# Swap by swap: a helical binder on the RelE toxin

The surface the binder covers is a patch of strand, helix and loop on the addiction module toxin RelE, from Bacteria. It mixes positive charge, a few acids, and aromatic and greasy side chains. The binder is a 63-residue minibinder whose first helix does most of the touching. Nobody has measured binding here: every structure and every effect below is computed by a structure prediction model.

Target, RelE: MSRRIVFRPEAEDDVLEVRQWYESRRAGLGNEFGQAVDALMTRIGANPFLFQRVHLETRRAVLSDFPYAIYFRPTDDEIVVLAVHGRQDPSRWRTRA

Binder, starting design: MTPREAQDIADKLIYNIILIMPYEDWLENEPGSEDADMVRRKLRRSQRKAAEYQRIVDAYYAQ

Predicted structure:
């Protein structure tokens, strides 16, 4: 019934890199980004098929307060998070969210 | 190569494919940006990696 969340190492690195970038811009902002990721993962876990496919079985969920998306692949047992990436260059696009 | 190892390569393939479209979209909208050369380098790297992983995946499933 419930799918467990599994982050690929690349996706873990994505989140860490973006958190570190935001934290360098303003103290606490990296934590806000992390909380936004967690909140979106909760929504994905509740119904992963509400999110549009972008390539094969890979789906894309957009964060509301940050210019980033979570790319994931639902299976029978898991939600495999493949990447966390912005539509634009993170260094430029983060200031335009 | 095992099925698990093949899935690992397939996941790396998808990771690089996902990066291509955002980089292309950005370059279409910001071709003269001071960051454009960096983004072009990232795009080329992702394209090369995707091609490499695609060949590995294709070879595995052709057996």
């Amino acid at each position: 019934m419930s799918r467990r969340i599994v982050f690929r190492p690349e996706a873990e690195d994505d989140v860490l890199e973006v958190r570190q970038w935001y934290e360098s811009r303003r103290a606490g902002l990296g934590n806000e980004f992390g909380q936004a990721v967690d909140a979106l993962m909760t929504r994905i876990g509740a119904n992963p098929f509400l999110f549009q496919r972008v390539h094969l079985e890979t789906r894309r969920a957009v964060l509301s307060d940050f210019p980033y998306a979570i790319y994931f692949r639902p299976t029978d047992d898991e939600i495999v998070v493949l990447a966390v990436h912005g539509r634009q260059d993170p260094s430029r696009w983060r200031t335009r969210a | 190569m095992t099925p698990r190892e093949a899935q690992d390569i397939a996941d790396k393939l998808i990771y690089n494919i996902i990066l291509i479209m955002p980089y292309e979209d950005w370059l279409e909208n910001e071709p003269g940006s001071e960051d454009a050369d960096m983004v072009r380098r990232k795009l080329r790297r992702s394209q090369r990696k995707a091609a490499e992983y695609q060949r590995i995946v294709d070879a595995y499933y052709a057996q």

At the start, the binder's D8 and D11 form salt bridges with the target's R8, and D11 also pairs with R73. Further along helix 1, Y15 sits by the target's E10, D14 and A83, I18 by Y71, L19 by H85, and W26 by D89 and W93. This design is the first incumbent. Each variant is compared with the incumbent of its moment.

## W26F

Q: I need a binder predicted to be at least as good as the incumbent. In helix 1, W26 lies against the target's D89 and W93. Does the W26F variant clear that bar?

A: Yes, and it is predicted to surpass it, so F26 is carried forward. F26 now meets P90 and W93. Binder residues D35 and M38 also reach P90, and K42 hydrogen-bonds to the backbone of W93. A likely reason is that the smaller ring stays aromatic while leaving its neighbours more room.

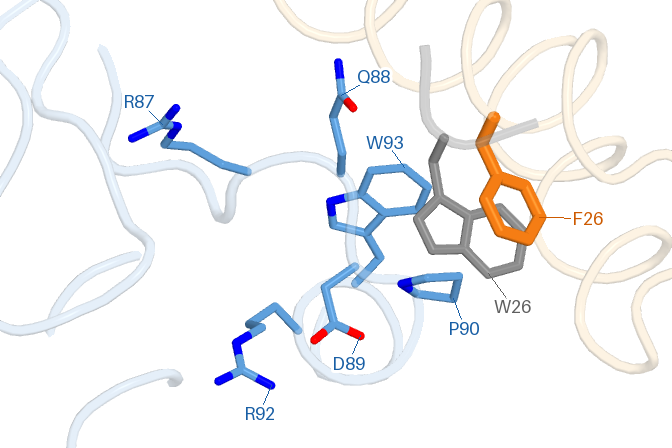
W26F near the target's P90 and W93, with the old side chain in gray, the new one in orange and the target's residues in blue. These views use one predicted model apiece and draw its polar contacts as dashes; the description keeps to bonds found in a majority of the models.

## Y23W with M38F

Q: Y23, in helix 1, contacts the target's W93; M38, in helix 2, contacts P90 and R94. Classify the Y23W, M38F variant as affinity-enhancing, affinity-reducing or neutral by prediction.

A: Affinity-reducing, as predicted, so the incumbent stays. Both new rings settle on W93, but P22 and F26 lose their contact with it, and K42 loses its hydrogen bond to the W93 backbone. Two larger aromatics probably crowd this spot, though the pair can't be split into separate effects.

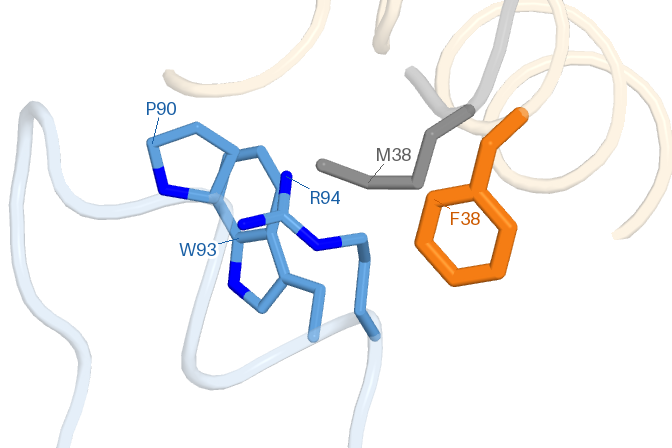
M38F beside the target's P90, W93 and R94.

## K12Y with Y15H

Q: K12 only grazes the target's R8 and E10. Y15, one turn closer to the middle of helix 1, touches E10, D14, A83 and R96 and hydrogen-bonds to D14 and R96. Do K12Y and Y15H together favour predicted binding or disfavour it?

A: They disfavour it strongly in the prediction, and neither is kept. The model places neither new side chain with confidence, so the contacts can't say which swap does the harm. Losing tyrosine's contacts at 15 is one plausible contributor.

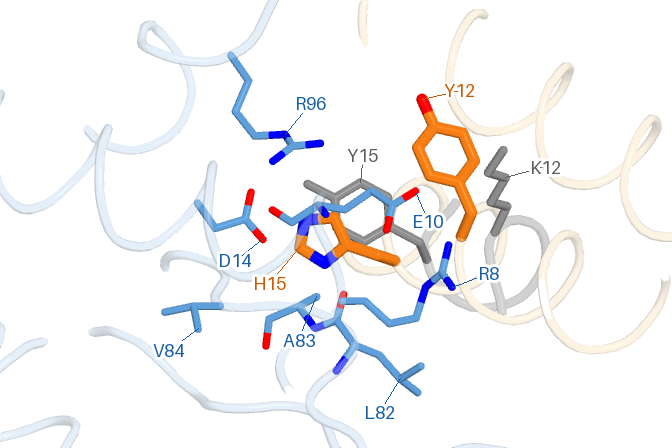
K12Y and Y15H laid onto the earlier design's pose, near the target's R8, E10, D14 and A83.

## I14G

Q: I14, in helix 1, lies against the target's H55 and T58. Is I14G tolerated without loss of predicted affinity?

A: No, a large loss is predicted, and the incumbent keeps I14. G14 makes no lasting contact with the target, and M38 also loses P90. Glycine has no side chain to fill the space, and it tends to loosen helices, which probably adds to the cost.

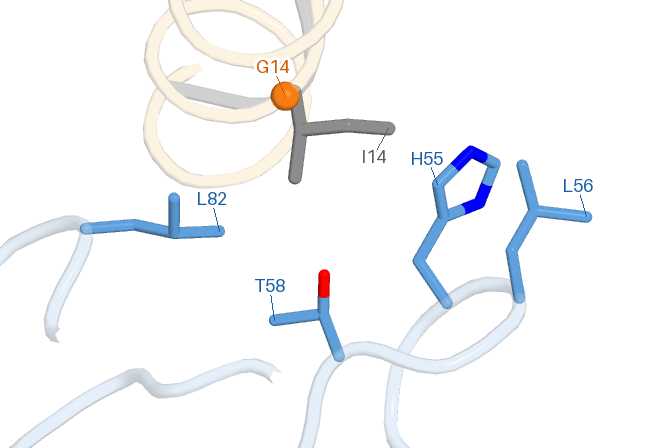
I14G near the target's H55, L56, T58 and L82.

## Q7E

Q: Q7, near the start of helix 1, rests against the target's R73. Does Q7E undermine what the incumbent is already predicted to do well?

A: Yes, it undermines it badly in the prediction, so Q7 stays. E7 no longer holds a steady contact with the target. That is surprising, since a negative charge might be expected to suit an arginine, and the contacts don't explain the size of the drop.

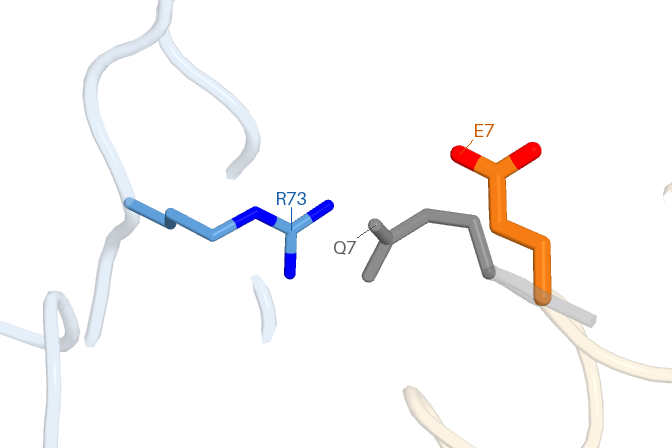
Q7E near the target's R73.

## K12E

Q: I need a predicted binder at least as good as the incumbent. This time K12, with its faint contact to the target's R8 and E10, changes alone. Does the K12E variant clear that bar?

A: No, it is predicted to fall far short, and K12 is retained. E12 has no reliable placement. The swap reverses the charge beside both an arginine and an acid, so simple charge reasoning doesn't settle why it fares so poorly.

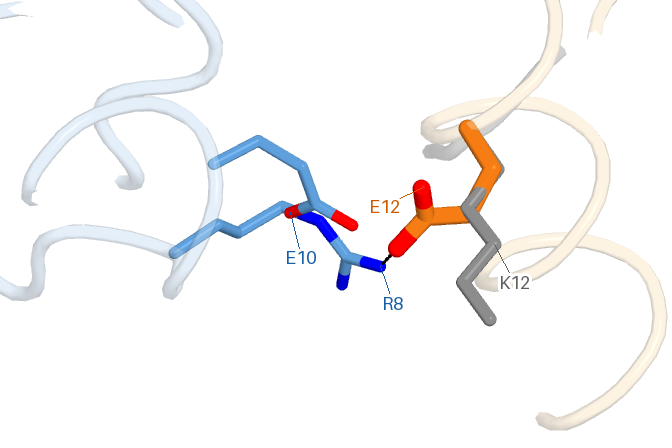
K12E near the target's R8 and E10.

## P22N with S46A

Q: P22, in helix 1, touches the target's W93, while S46, in helix 2, has no steady contact. Classify the P22N, S46A variant as affinity-enhancing, affinity-reducing or neutral by prediction.

A: Affinity-enhancing, and by a large predicted margin; both swaps join the incumbent. N22 hydrogen-bonds to Y71 and rests against H85, while A46 still touches nothing. The gain comes despite I14 losing H55 and D35 losing a salt bridge with R94. Asparagine's polar side chain plausibly suits this spot, but the two swaps are not tested apart.

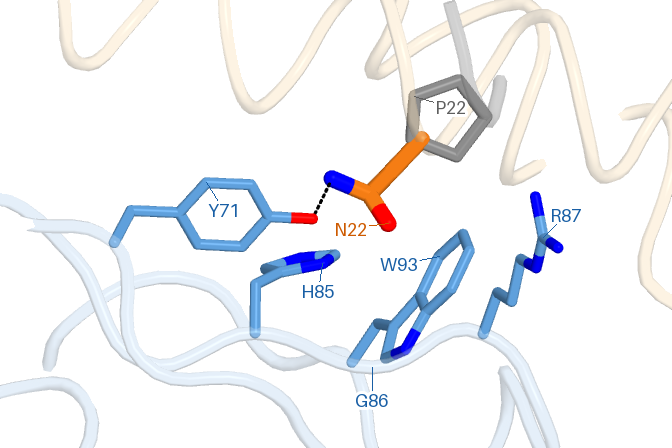
P22N near the target's Y71, H85 and W93.

## M21I with Y23H

Q: M21 has a slight contact with the target's V54, and Y23 lies against W93. Do M21I and Y23H together favour predicted binding or disfavour it?

A: They disfavour it strongly, by prediction, and are dropped. I21 has no steady contact, H23 makes only a weak one with H85, and K42 also comes away from W93. Histidine is smaller and more polar than tyrosine, which may make it a poorer partner for W93.

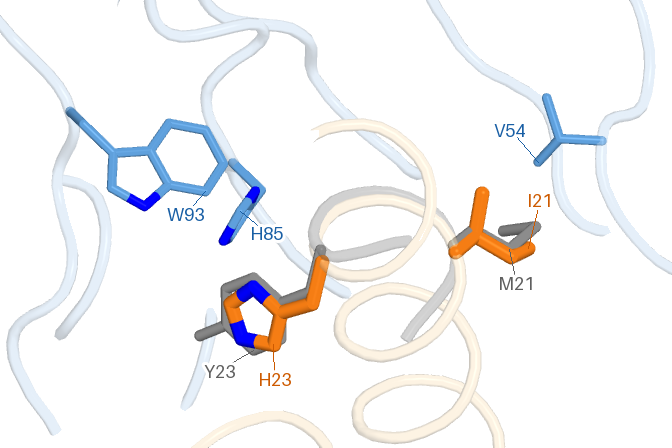
M21I and Y23H near the target's V54, H85 and W93.

## D11S with K42T

Q: D11 forms salt bridges with the target's R8 and R73 and also touches L82. K42, in helix 2, lies against W93. Is the D11S, K42T pair tolerated without loss of predicted affinity?

A: No, predicted affinity falls sharply, and the incumbent stands. Neither new residue is positioned with confidence. Serine carries no charge, so it can't replace the salt bridges to the two arginines; that is a likely part of the loss, with K42T's share unknown.

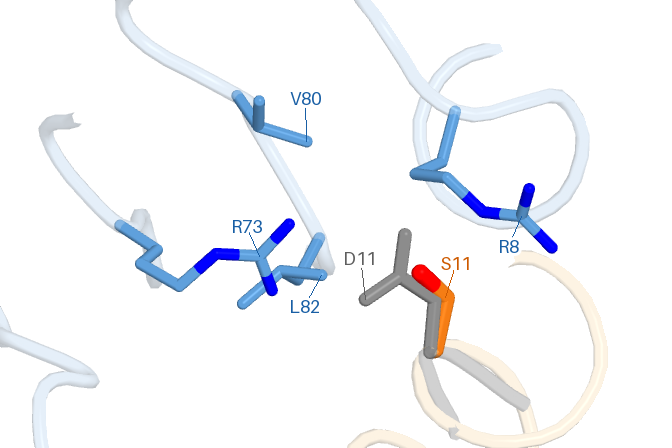
D11S laid onto the earlier design's pose, near the target's R8, R73, V80 and L82.

## Y15R with L19V

Q: Y15 touches the target's E10, D14 and A83 and hydrogen-bonds to D14; L19 lies against H85. Does the Y15R, L19V variant undermine the incumbent's predicted strengths?

A: Yes, severely, according to the prediction, so neither swap is kept. R15 does gain a salt bridge with D14 and a hydrogen bond to the backbone of L82, but V19 hardly meets H85 and the whole binder shifts. I18 loses A83, while D35 and M38 lose P90. New contacts to H85 from N22 and Y23, and to L82 from I14, apparently don't make up for this.

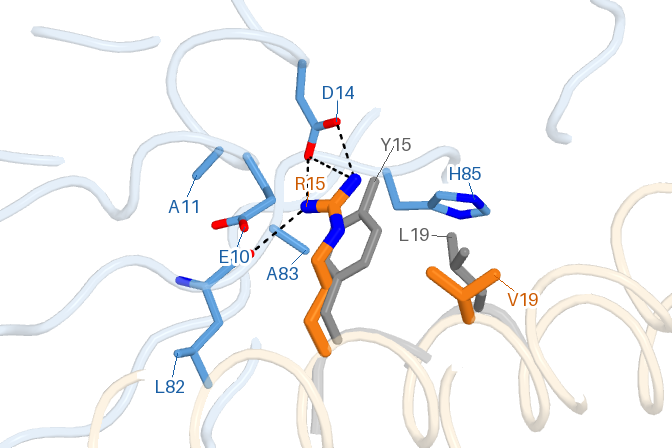
Y15R and L19V near the target's E10, D14, L82 and H85.

## I18Y with K42R

Q: I need a predicted binder that at least equals the incumbent. I18, mid-helix 1, sits against the target's Y71 and A83, and K42 against W93. Does the I18Y, K42R variant clear that bar?

A: No, it is predicted to fall well short and goes no further. Both new side chains are placed too uncertainly to read contacts from. Tyrosine is much bulkier than isoleucine, so a poor fit at 18 is possible, but K42R could share the blame.

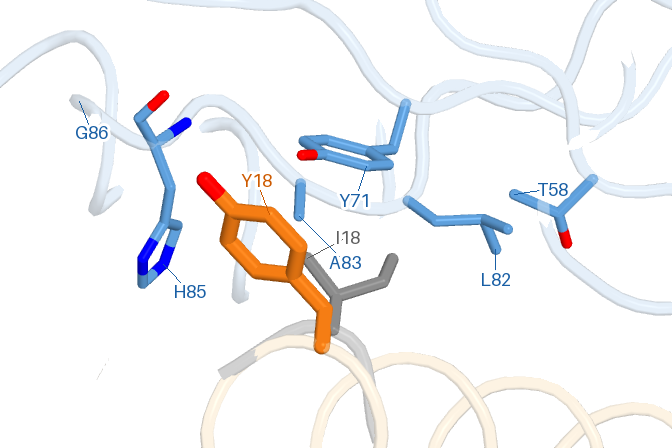
I18Y near the target's Y71, L82, A83 and H85.

## I18T

Q: The same I18, touching the target's Y71 and A83, now changes alone. Classify the I18T variant as affinity-enhancing, affinity-reducing or neutral by prediction.

A: Affinity-reducing, as predicted, so I18 remains. T18 keeps Y71 and gains a hydrogen bond to H85, but loses A83. Nearby, Y15 reaches H85, and N22 trades its hydrogen bond with Y71 for one to the backbone of G86. Threonine's smaller greasy surface probably costs more than its new polar contact returns.

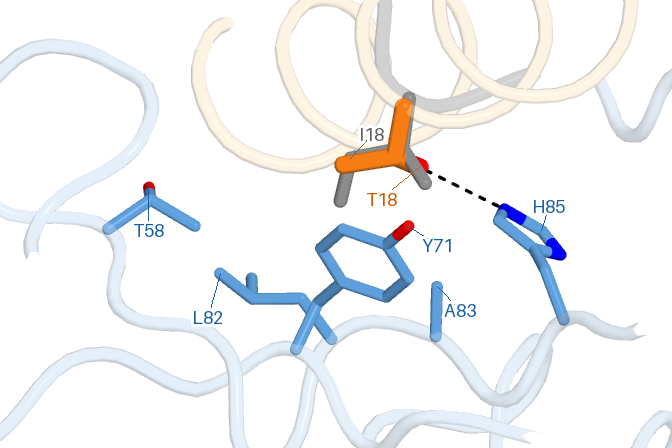
I18T near the target's Y71, A83 and H85.

## Y15F with D35W

Q: Y15 touches the target's E10, D14 and A83, with a hydrogen bond to D14. D35, in helix 2, contacts P90 but sits close to the like-charged D89. Do Y15F and D35W together favour predicted binding or disfavour it?

A: They disfavour it in the prediction, and the incumbent holds. F15 keeps E10 and A83 but, without tyrosine's hydroxyl, loses the hydrogen bond to D14. W35 removes the like charge yet meets only D89 and S91, and weakly. The lost hydrogen bond is a likely factor, not a proven one.

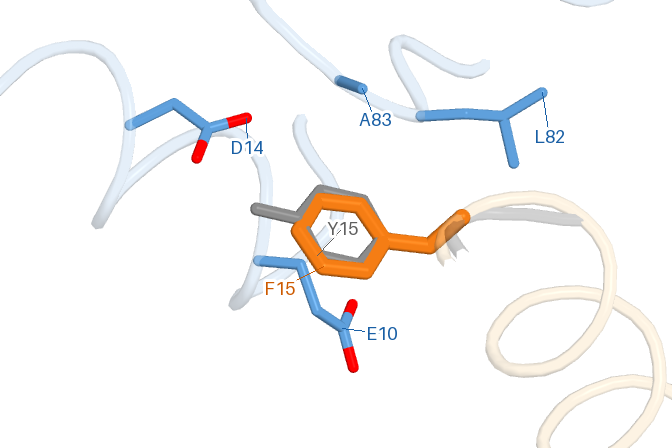
Y15F near the target's E10, D14, L82 and A83.

## I14L with M21Q

Q: In the incumbent, I14 rests against the target's T58, and M21 lightly meets V54. Is the I14L, M21Q pair tolerated without loss of predicted affinity?

A: No, some affinity is predicted to be lost, so both originals stay. L14 leaves T58 for L82, and Q21 has only faint contact with V54 and H55. The contacts give no clear reason for the drop.

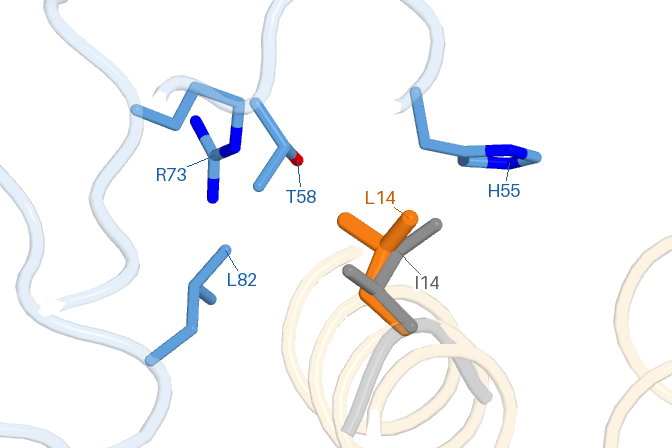
I14L near the target's H55, T58, R73 and L82.

## I14E with M38L

Q: I14 again starts against the target's T58, and M38 against P90. Does the I14E, M38L variant undermine what the incumbent is predicted to do well?

A: No, it is predicted to build on it, and both swaps are carried forward. E14 touches and hydrogen-bonds to both H55 and T58, L38 moves to W93 and R94, and M21 now reaches H55. A polar, charged side chain plausibly suits H55 and T58, though M38L may share the credit.

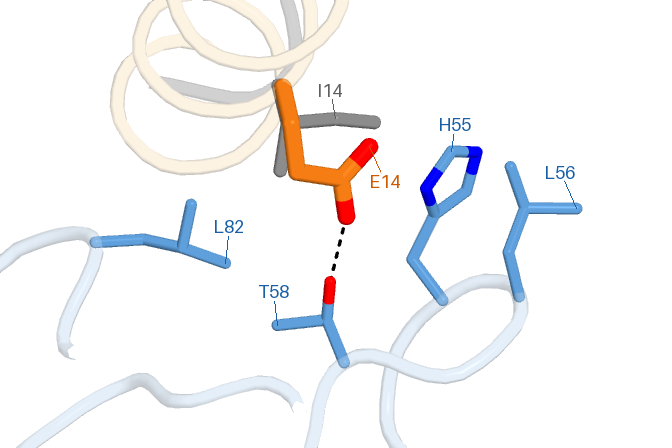
I14E near the target's H55, L56, T58 and L82.

## E30N

Q: I need a binder predicted to be at least as good as the incumbent. E30, in a loop, forms a salt bridge with the target's R87. Does the E30N variant clear that bar?

A: Yes, it roughly matches it by prediction, but with no gain the incumbent keeps E30. Uncharged N30 loses the salt bridge and holds no steady contact, while Y23 adds one to H85. That salt bridge probably contributes little overall.

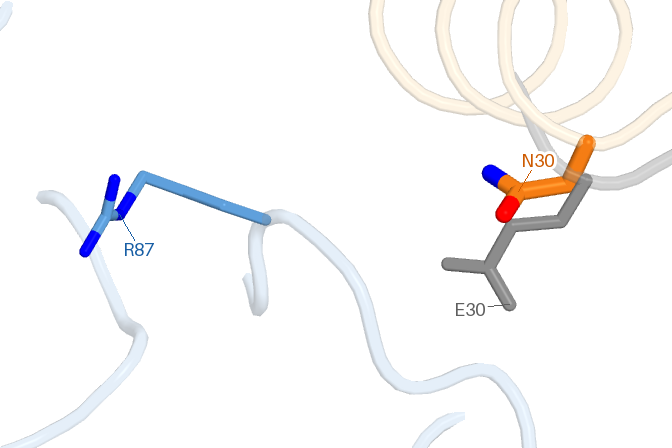
E30N near the target's R87.

## The finished design

The overall best carries W26F, P22N, S46A, I14E and M38L, and is predicted to bind far better than the starting design.

Binder, final design: MTPREAQDIADKLEYNIILIMNYEDFLENEPGSEDADLVRRKLRRAQRKAAEYQRIVDAYYAQ

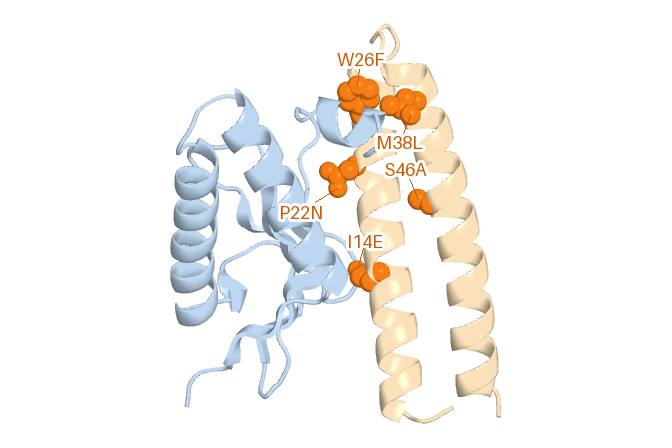
The whole final complex, with the target in pale blue, the binder in pale orange and the side chains that differ from the start as orange spheres.

## What this target wants from a binder

Q: Which positions carry the interface, and what does each need?

A: The predictions favor an acid at 11, facing the target's R8 and R73; D8 also pairs with R8 but is never varied. They favor tyrosine at 15, where histidine, arginine and phenylalanine all do worse, though always beside a second swap. At 18 they favor isoleucine: threonine alone does worse, as does tyrosine paired with K42R. Position 14 does best with glutamate, near H55 and T58, and position 22 with asparagine, near Y71 and H85, though each arrives with a partner swap. Around W93, the final design uses Y23, L38, V39 and K42. F26 is an early gain, but shows no direct contact in the final model.

Q: What is best avoided?

A: The predictions disfavor glycine at 14 and glutamate at 7 or 12, even where the contacts don't say why. They also warn against judging a swap by one new bond: R15 gains a salt bridge in a variant that does far worse, while N30 loses one at almost no predicted cost.